# Fitting a minibinder to the trigger factor FKBP-type domain

The binder covers a surface of strands and loops on the FKBP-type PPIase domain of trigger factor from Kosmotoga olearia, where hydrophobic patches lie among charged side chains. Two helices of the 80-residue minibinder meet this surface.

Target: GDVINIEYTIEKDGKIIADHKTQEILIVEDDDRPIVTNVIGKKKGDIVEFDRTFENSNNKYHYKIEIKEVLKRTLM

Starting binder: HPMIRMMIEIVRIVFGKIFDKLEELILEYIYKIASNKDDDDKNKRYARRVRILYMLINIANRMYYNTRSFLRRLLAILTQ

This is the structural model for those sequences.
């Protein structure tokens, strides 16, 4: 269980709706969540971008993520 | 042991749906805050909901990791 600290910016319809927000992500091996699969194997300072579309609403969001820290932890 | 492999897949699917719903709700509230600059009280309520939803994501992530780790360990023991 690695822990990754990220800084993310989210856009919708060309408008920034979240700017440089921070989040801690617990990495589970074989995790297929889009945010996890896009940050696995990245290093501090890497920039990752991807889109999320939600089926029921057809809303599309653009994520821009900077990897801030990669930490190895045992969950308690 | 196909039953345990099935349990792992079910946990993955169920938690995947939980994460998707929570993320969608967070994004909807964040969009509402970005679209509403005139009502600070409403935006404070939305921001509190976002904080609660992030807390729920953190809890769900710990549960997912613990459950999956347990099932994978059990599978390893039974396939010796």
């Amino acid at each position: 269980g690695d822990v990754i600290n990220i800084e993310y910016t989210i856009e919708k319809d060309g408008k920034i709706i979240a700017d440089h927000k921070t989040q801690e992500i617990l990495i589970v091996e074989d995790d297929d969540r889009p945010i996890v699969t896009n940050v696995i194997g990245k290093k501090k300072g890497d920039i990752v971008e991807f889109d999320r579309t939600f089926e029921n609403s057809n809303n599309k969001y653009h994520y821009k993520i900077e990897i801030k820290e990669v930490l190895k932890r045992t969950l308690m | 042991h196909p039953m345990i492999r099935m349990m792992i897949e079910i946990v993955r699917i169920v938690f995947g749906k939980i994460f998707d719903k929570l993320e969608e709700l967070i994004l909807e509230y964040i969009y509402k805050i970005a679209s509403n600059k005139d009502d600070d009280d409403k935006n404070k309520r939305y921001a509190r909901r976002v904080r609660i939803l992030y807390m729920l994501i953190n809890i769900a992530n710990r549960m997912y990791y613990n459950t999956r780790s347990f099932l994978r360990r059990l599978l390893a023991i039974l396939t010796q």

All structures and binding outcomes here come from computation, not experiment. Each mutant is made from and compared with the working design, the best sequence so far.

## Around the target's arginines

Q: What does E23H do in helix 1?

A: It is predicted to be deleterious. Binder E23 forms a salt bridge with target R52, rests against F54 and hydrogen-bonds to Y63. Histidine lacks the negative charge, though its placement is too uncertain to assign contacts.

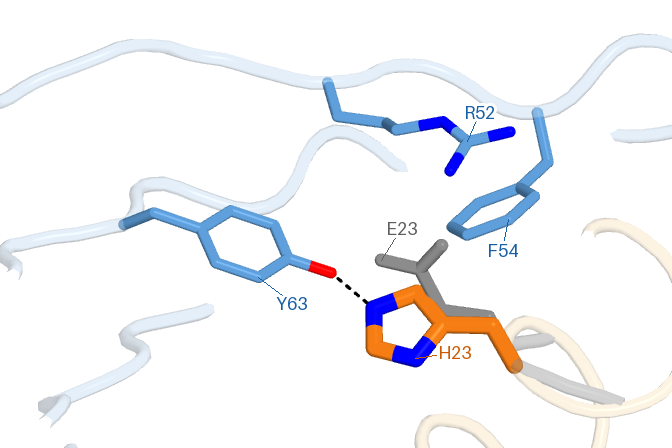
E23H with target R52, F54 and Y63, showing the old side chain in gray, the new in orange and target residues in blue. Only one of the repeated predictions is pictured each time, with dashes for its possible hydrogen bonds; the discussion ignores those that don't recur across predictions.

Q: How does I57Y fare in helix 2?

A: Predicted to be strongly beneficial, this mutant becomes the working design. Isoleucine has no steady partner, whereas tyrosine hydrogen-bonds to target R33. Its longer reach and polar tip probably explain the gain.

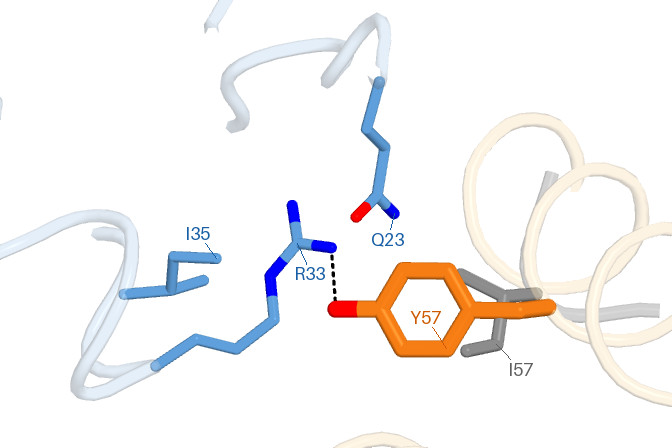
I57Y with target Q23, R33 and I35.

Q: What about F19N/Y31K in helix 1?

A: The pair is predicted to be deleterious. Asparagine still touches target R33, while lysine keeps tyrosine's contacts with target K12 and I17 and adds a hydrogen bond to Y61. Losing aromatic surface may outweigh that bond, but neither substitution is isolated.

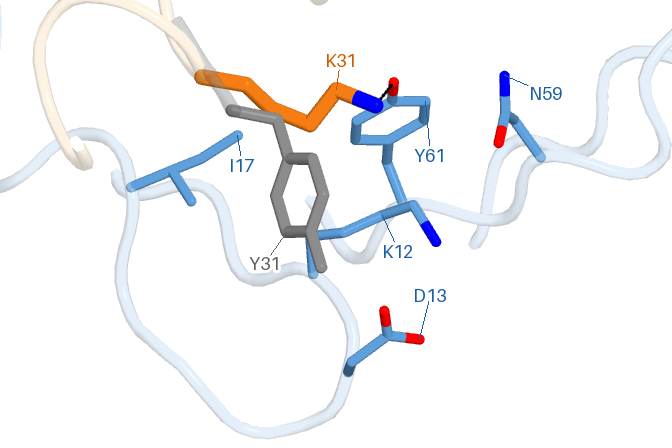
Y31K with target K12, D13, I17, N59 and Y61.

Q: What follows from E23M/R72H, one substitution on each helix?

A: A strongly deleterious effect is predicted. Methionine stays against target F54 but loses the bonds to R52 and Y63. Histidine touches target E29 without arginine's salt bridges to E29 and D30. Lost charge pairing at either site could be responsible.

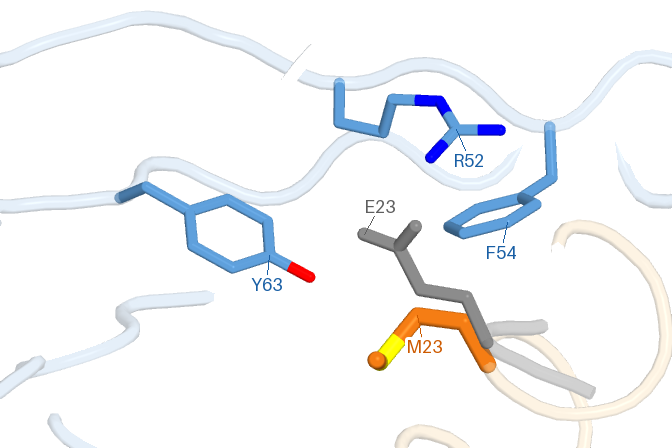
E23M with target R52, F54 and Y63.

Q: What does F19L do alone?

A: It is predicted to be strongly deleterious here. Both side chains lie against target R33, so the direct contact explains little. Elsewhere, binder N61 loses its hydrogen bond to the backbone of target L26, which may contribute.

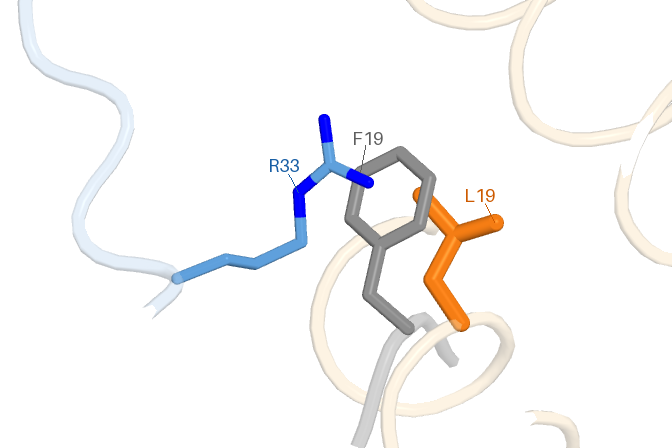
F19L with target R33.

Q: And F19V/A34Q, both in helix 1?

A: The prediction is strongly deleterious. Valine loses contact with target R33, and binder position 34 shifts from target I17 to K15. Helix 2 also loses hydrogen bonds to target Y8, L26 and R33, suggesting a wider disturbance.

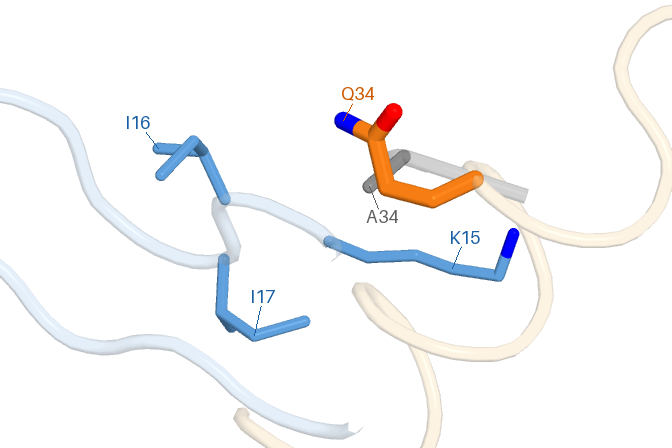
A34Q with target K15, I16 and I17.

Q: How does E23Q/A34L compare?

A: This mutant is also predicted to be strongly deleterious. Leucine touches target I17 as alanine does. Glutamine preserves the contacts with target F54 and Y63 but not the R52 salt bridge. That points to the missing charge, although A34L may share the cost.

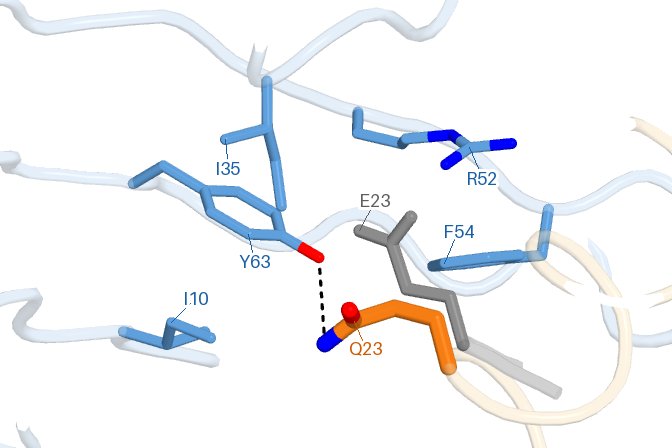
E23Q with target I10, I35, R52, F54 and Y63.

## Along the target's strands and acidic loop

Q: What happens with Y54Q in helix 2?

A: It is predicted to be neutral and is not kept. Tyrosine hydrogen-bonds to target Y8, which glutamine only grazes, so that bond appears dispensable.

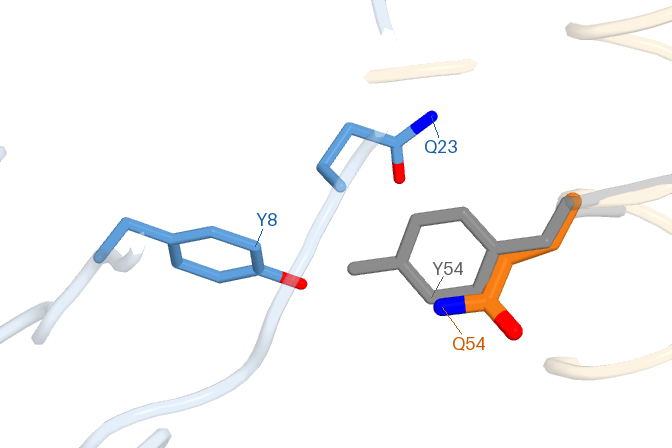
Y54Q with target Y8 and Q23.

Q: What is the effect of D20E/N61M, spanning both helices?

A: Together they are predicted to be deleterious. Glutamate touches target F54 instead of pairing with R52. Methionine lies against target R33 but gives up asparagine's hydrogen bonds to it and to the L26 backbone. Packing seems a poor replacement for these polar links.

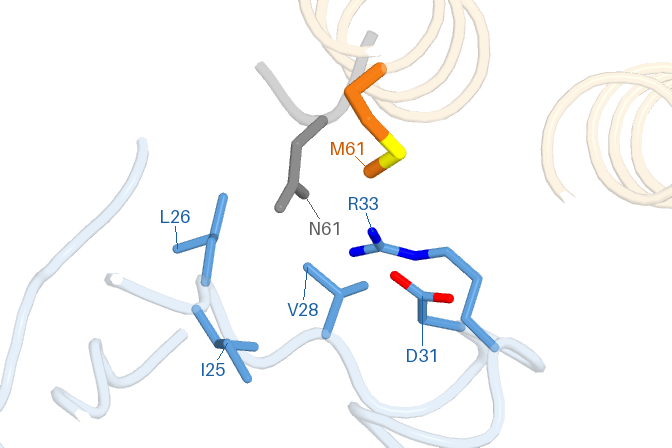
N61M with target I25, L26, V28, D31 and R33.

Q: What about I30R/N61Q, also spanning both helices?

A: The pair is predicted to be beneficial and joins the working design. Arginine keeps the contact with target I17, bonds to its backbone and reaches A18 and K21, despite K21's like charge. Glutamine retains asparagine's hydrogen bonds, adds one to the backbone of target E24 and touches I25. Exposed strand backbone plausibly suits these longer polar side chains, though their separate contributions are unknown.

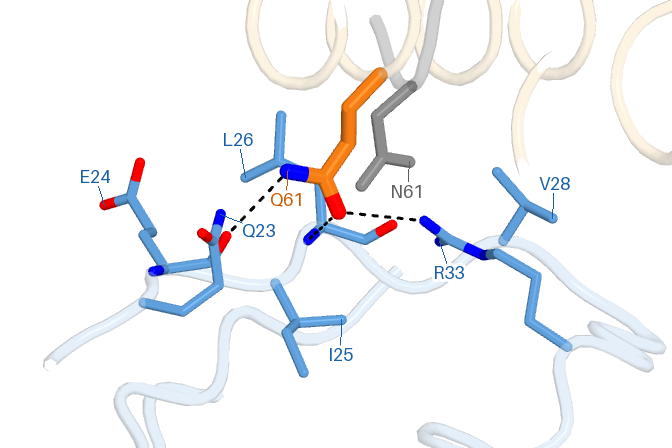
N61Q with target Q23, E24, I25, L26, V28 and R33.

Q: How does R68S fare in helix 2?

A: It is predicted to be beneficial and is carried forward. Arginine rests on target V28 and bonds to the E29 backbone, while serine merely brushes V28. Binder R72 takes over that backbone bond, so the smaller residue may relieve crowding between neighboring arginines.

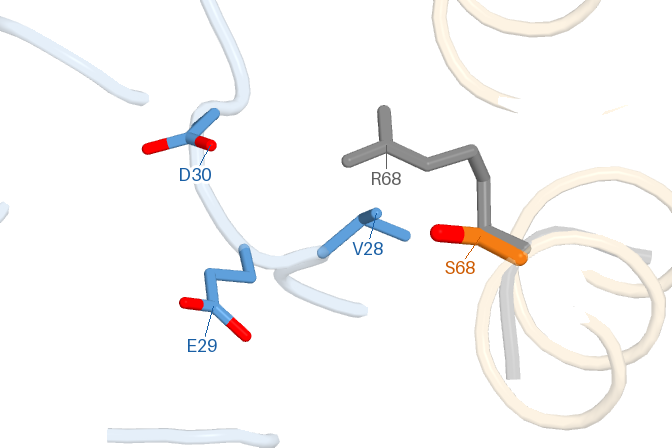
R68S with target V28, E29 and D30.

## Around the rim of the interface

Q: What does Y31F/A34E do in helix 1?

A: The predicted effect is neutral, and the working design stands. Phenylalanine keeps target K12 and I17 but loses the hydrogen bond to D13. Binder position 34 moves from target K15 to I17, and binder S35 gains a bond to K15, perhaps compensating.

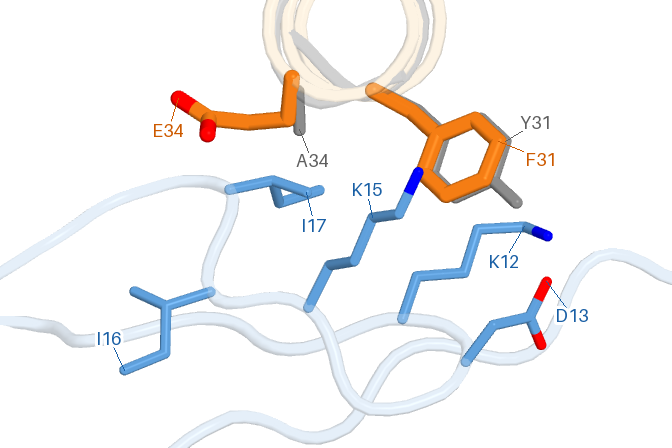
Y31F/A34E with target K12, D13, K15, I16 and I17.

Q: What comes of F19L/Y65R, one on each helix?

A: This mutant is predicted to be beneficial, and both substitutions are kept. Leucine maintains contact with target R33. Arginine still covers target L26 and V28 but loses tyrosine's contact with target R73. Elsewhere, binder R12, D20 and Y57 gain packing against target D30, R33 and Q23, respectively. Since F19L alone fares badly in an earlier design, either Y65R or the intervening substitutions may account for the difference.

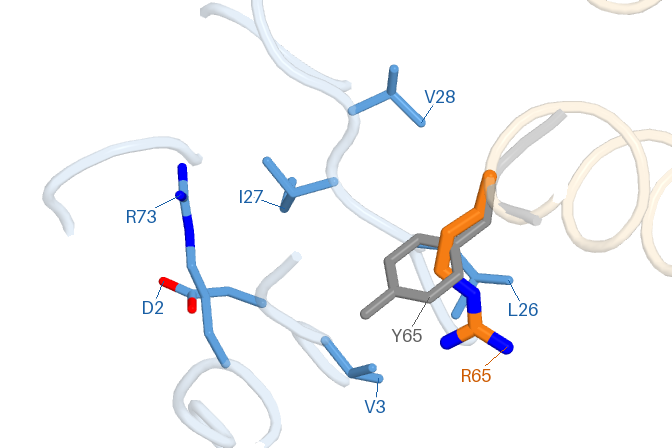
Y65R with target D2, V3, L26, I27, V28 and R73.

Q: What about E24Q in helix 1?

A: Predicted to be neutral, it is left out. Both side chains lean on target F54, a contact that apparently needs no charge.

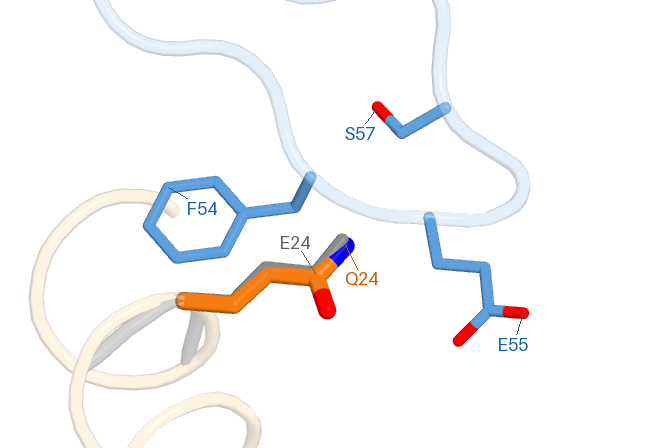
E24Q with target F54, E55 and S57.

Q: What does R73S do in the binder's helix 2?

A: It is predicted to be neutral and is not adopted. Neither side chain consistently touches the target.

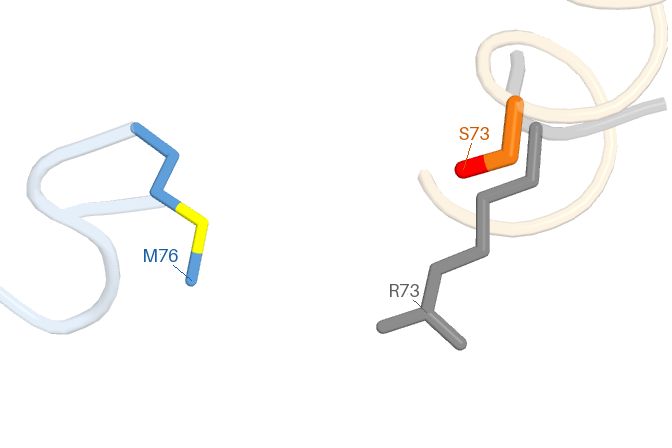
Binder R73S with target M76.

Q: How does S35N fare in helix 1?

A: The prediction is neutral, so serine stays. Asparagine packs against and hydrogen-bonds to target K15, which serine hardly reaches. Competition from water may leave such a bond worth little.

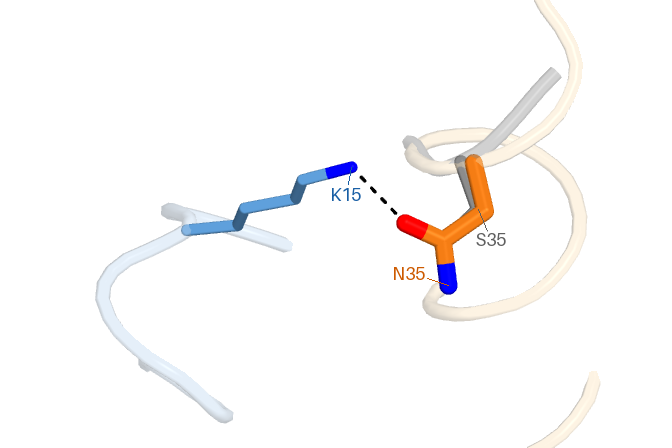
S35N with target K15.

Q: What happens with R65I in helix 2?

A: It is predicted to be deleterious. Isoleucine keeps the contacts with target L26 and V28 and adds G1, while binder R62 gains a salt bridge with target E24. These contacts do not explain the decline.

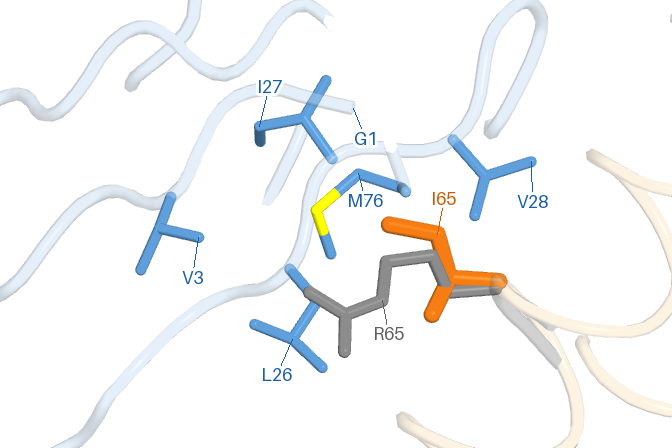
R65I with target G1, V3, L26, I27, V28 and M76.

## The whole interface

The best design carries F19L/I30R/I57Y/N61Q/Y65R/R68S. It ranks far above the start in predicted binding, and its interface is modelled with confidence.

Final binder: HPMIRMMIEIVRIVFGKILDKLEELILEYRYKIASNKDDDDKNKRYARRVRILYMLYNIAQRMYRNTSSFLRRLLAILTQ

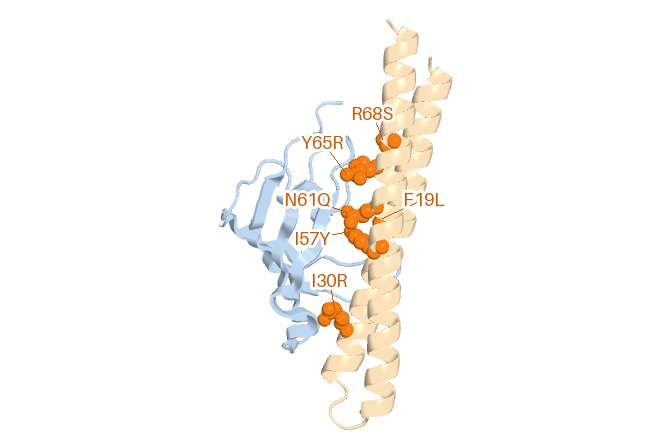
The final complex, with the target pale blue, the binder pale orange and side chains that differ from the start as orange spheres.

On helix 1, the predictions favor acidic D20 and E23 facing target R52. Beside them, hydrophobic binder L27, never varied, covers target I10, I17, F54 and Y61. On helix 2, they favor tyrosine at 57 bonding to target R33, arginine over isoleucine at 65, and a small serine at 68. Long hydrogen-bonding side chains at binder 30 and 61, favored as a pair, reach the target's strand backbone, while binder R12 and R72 pair with its acidic loop.

Binder positions 24, 35, 54 and 73 tolerate the substitutions tried, whereas replacing the ring at 19 is risky and needs judging in context. The predictions argue against removing the negative charge at binder 23, trading salt bridges and backbone hydrogen bonds for packing alone, or assuming that every added contact is a gain.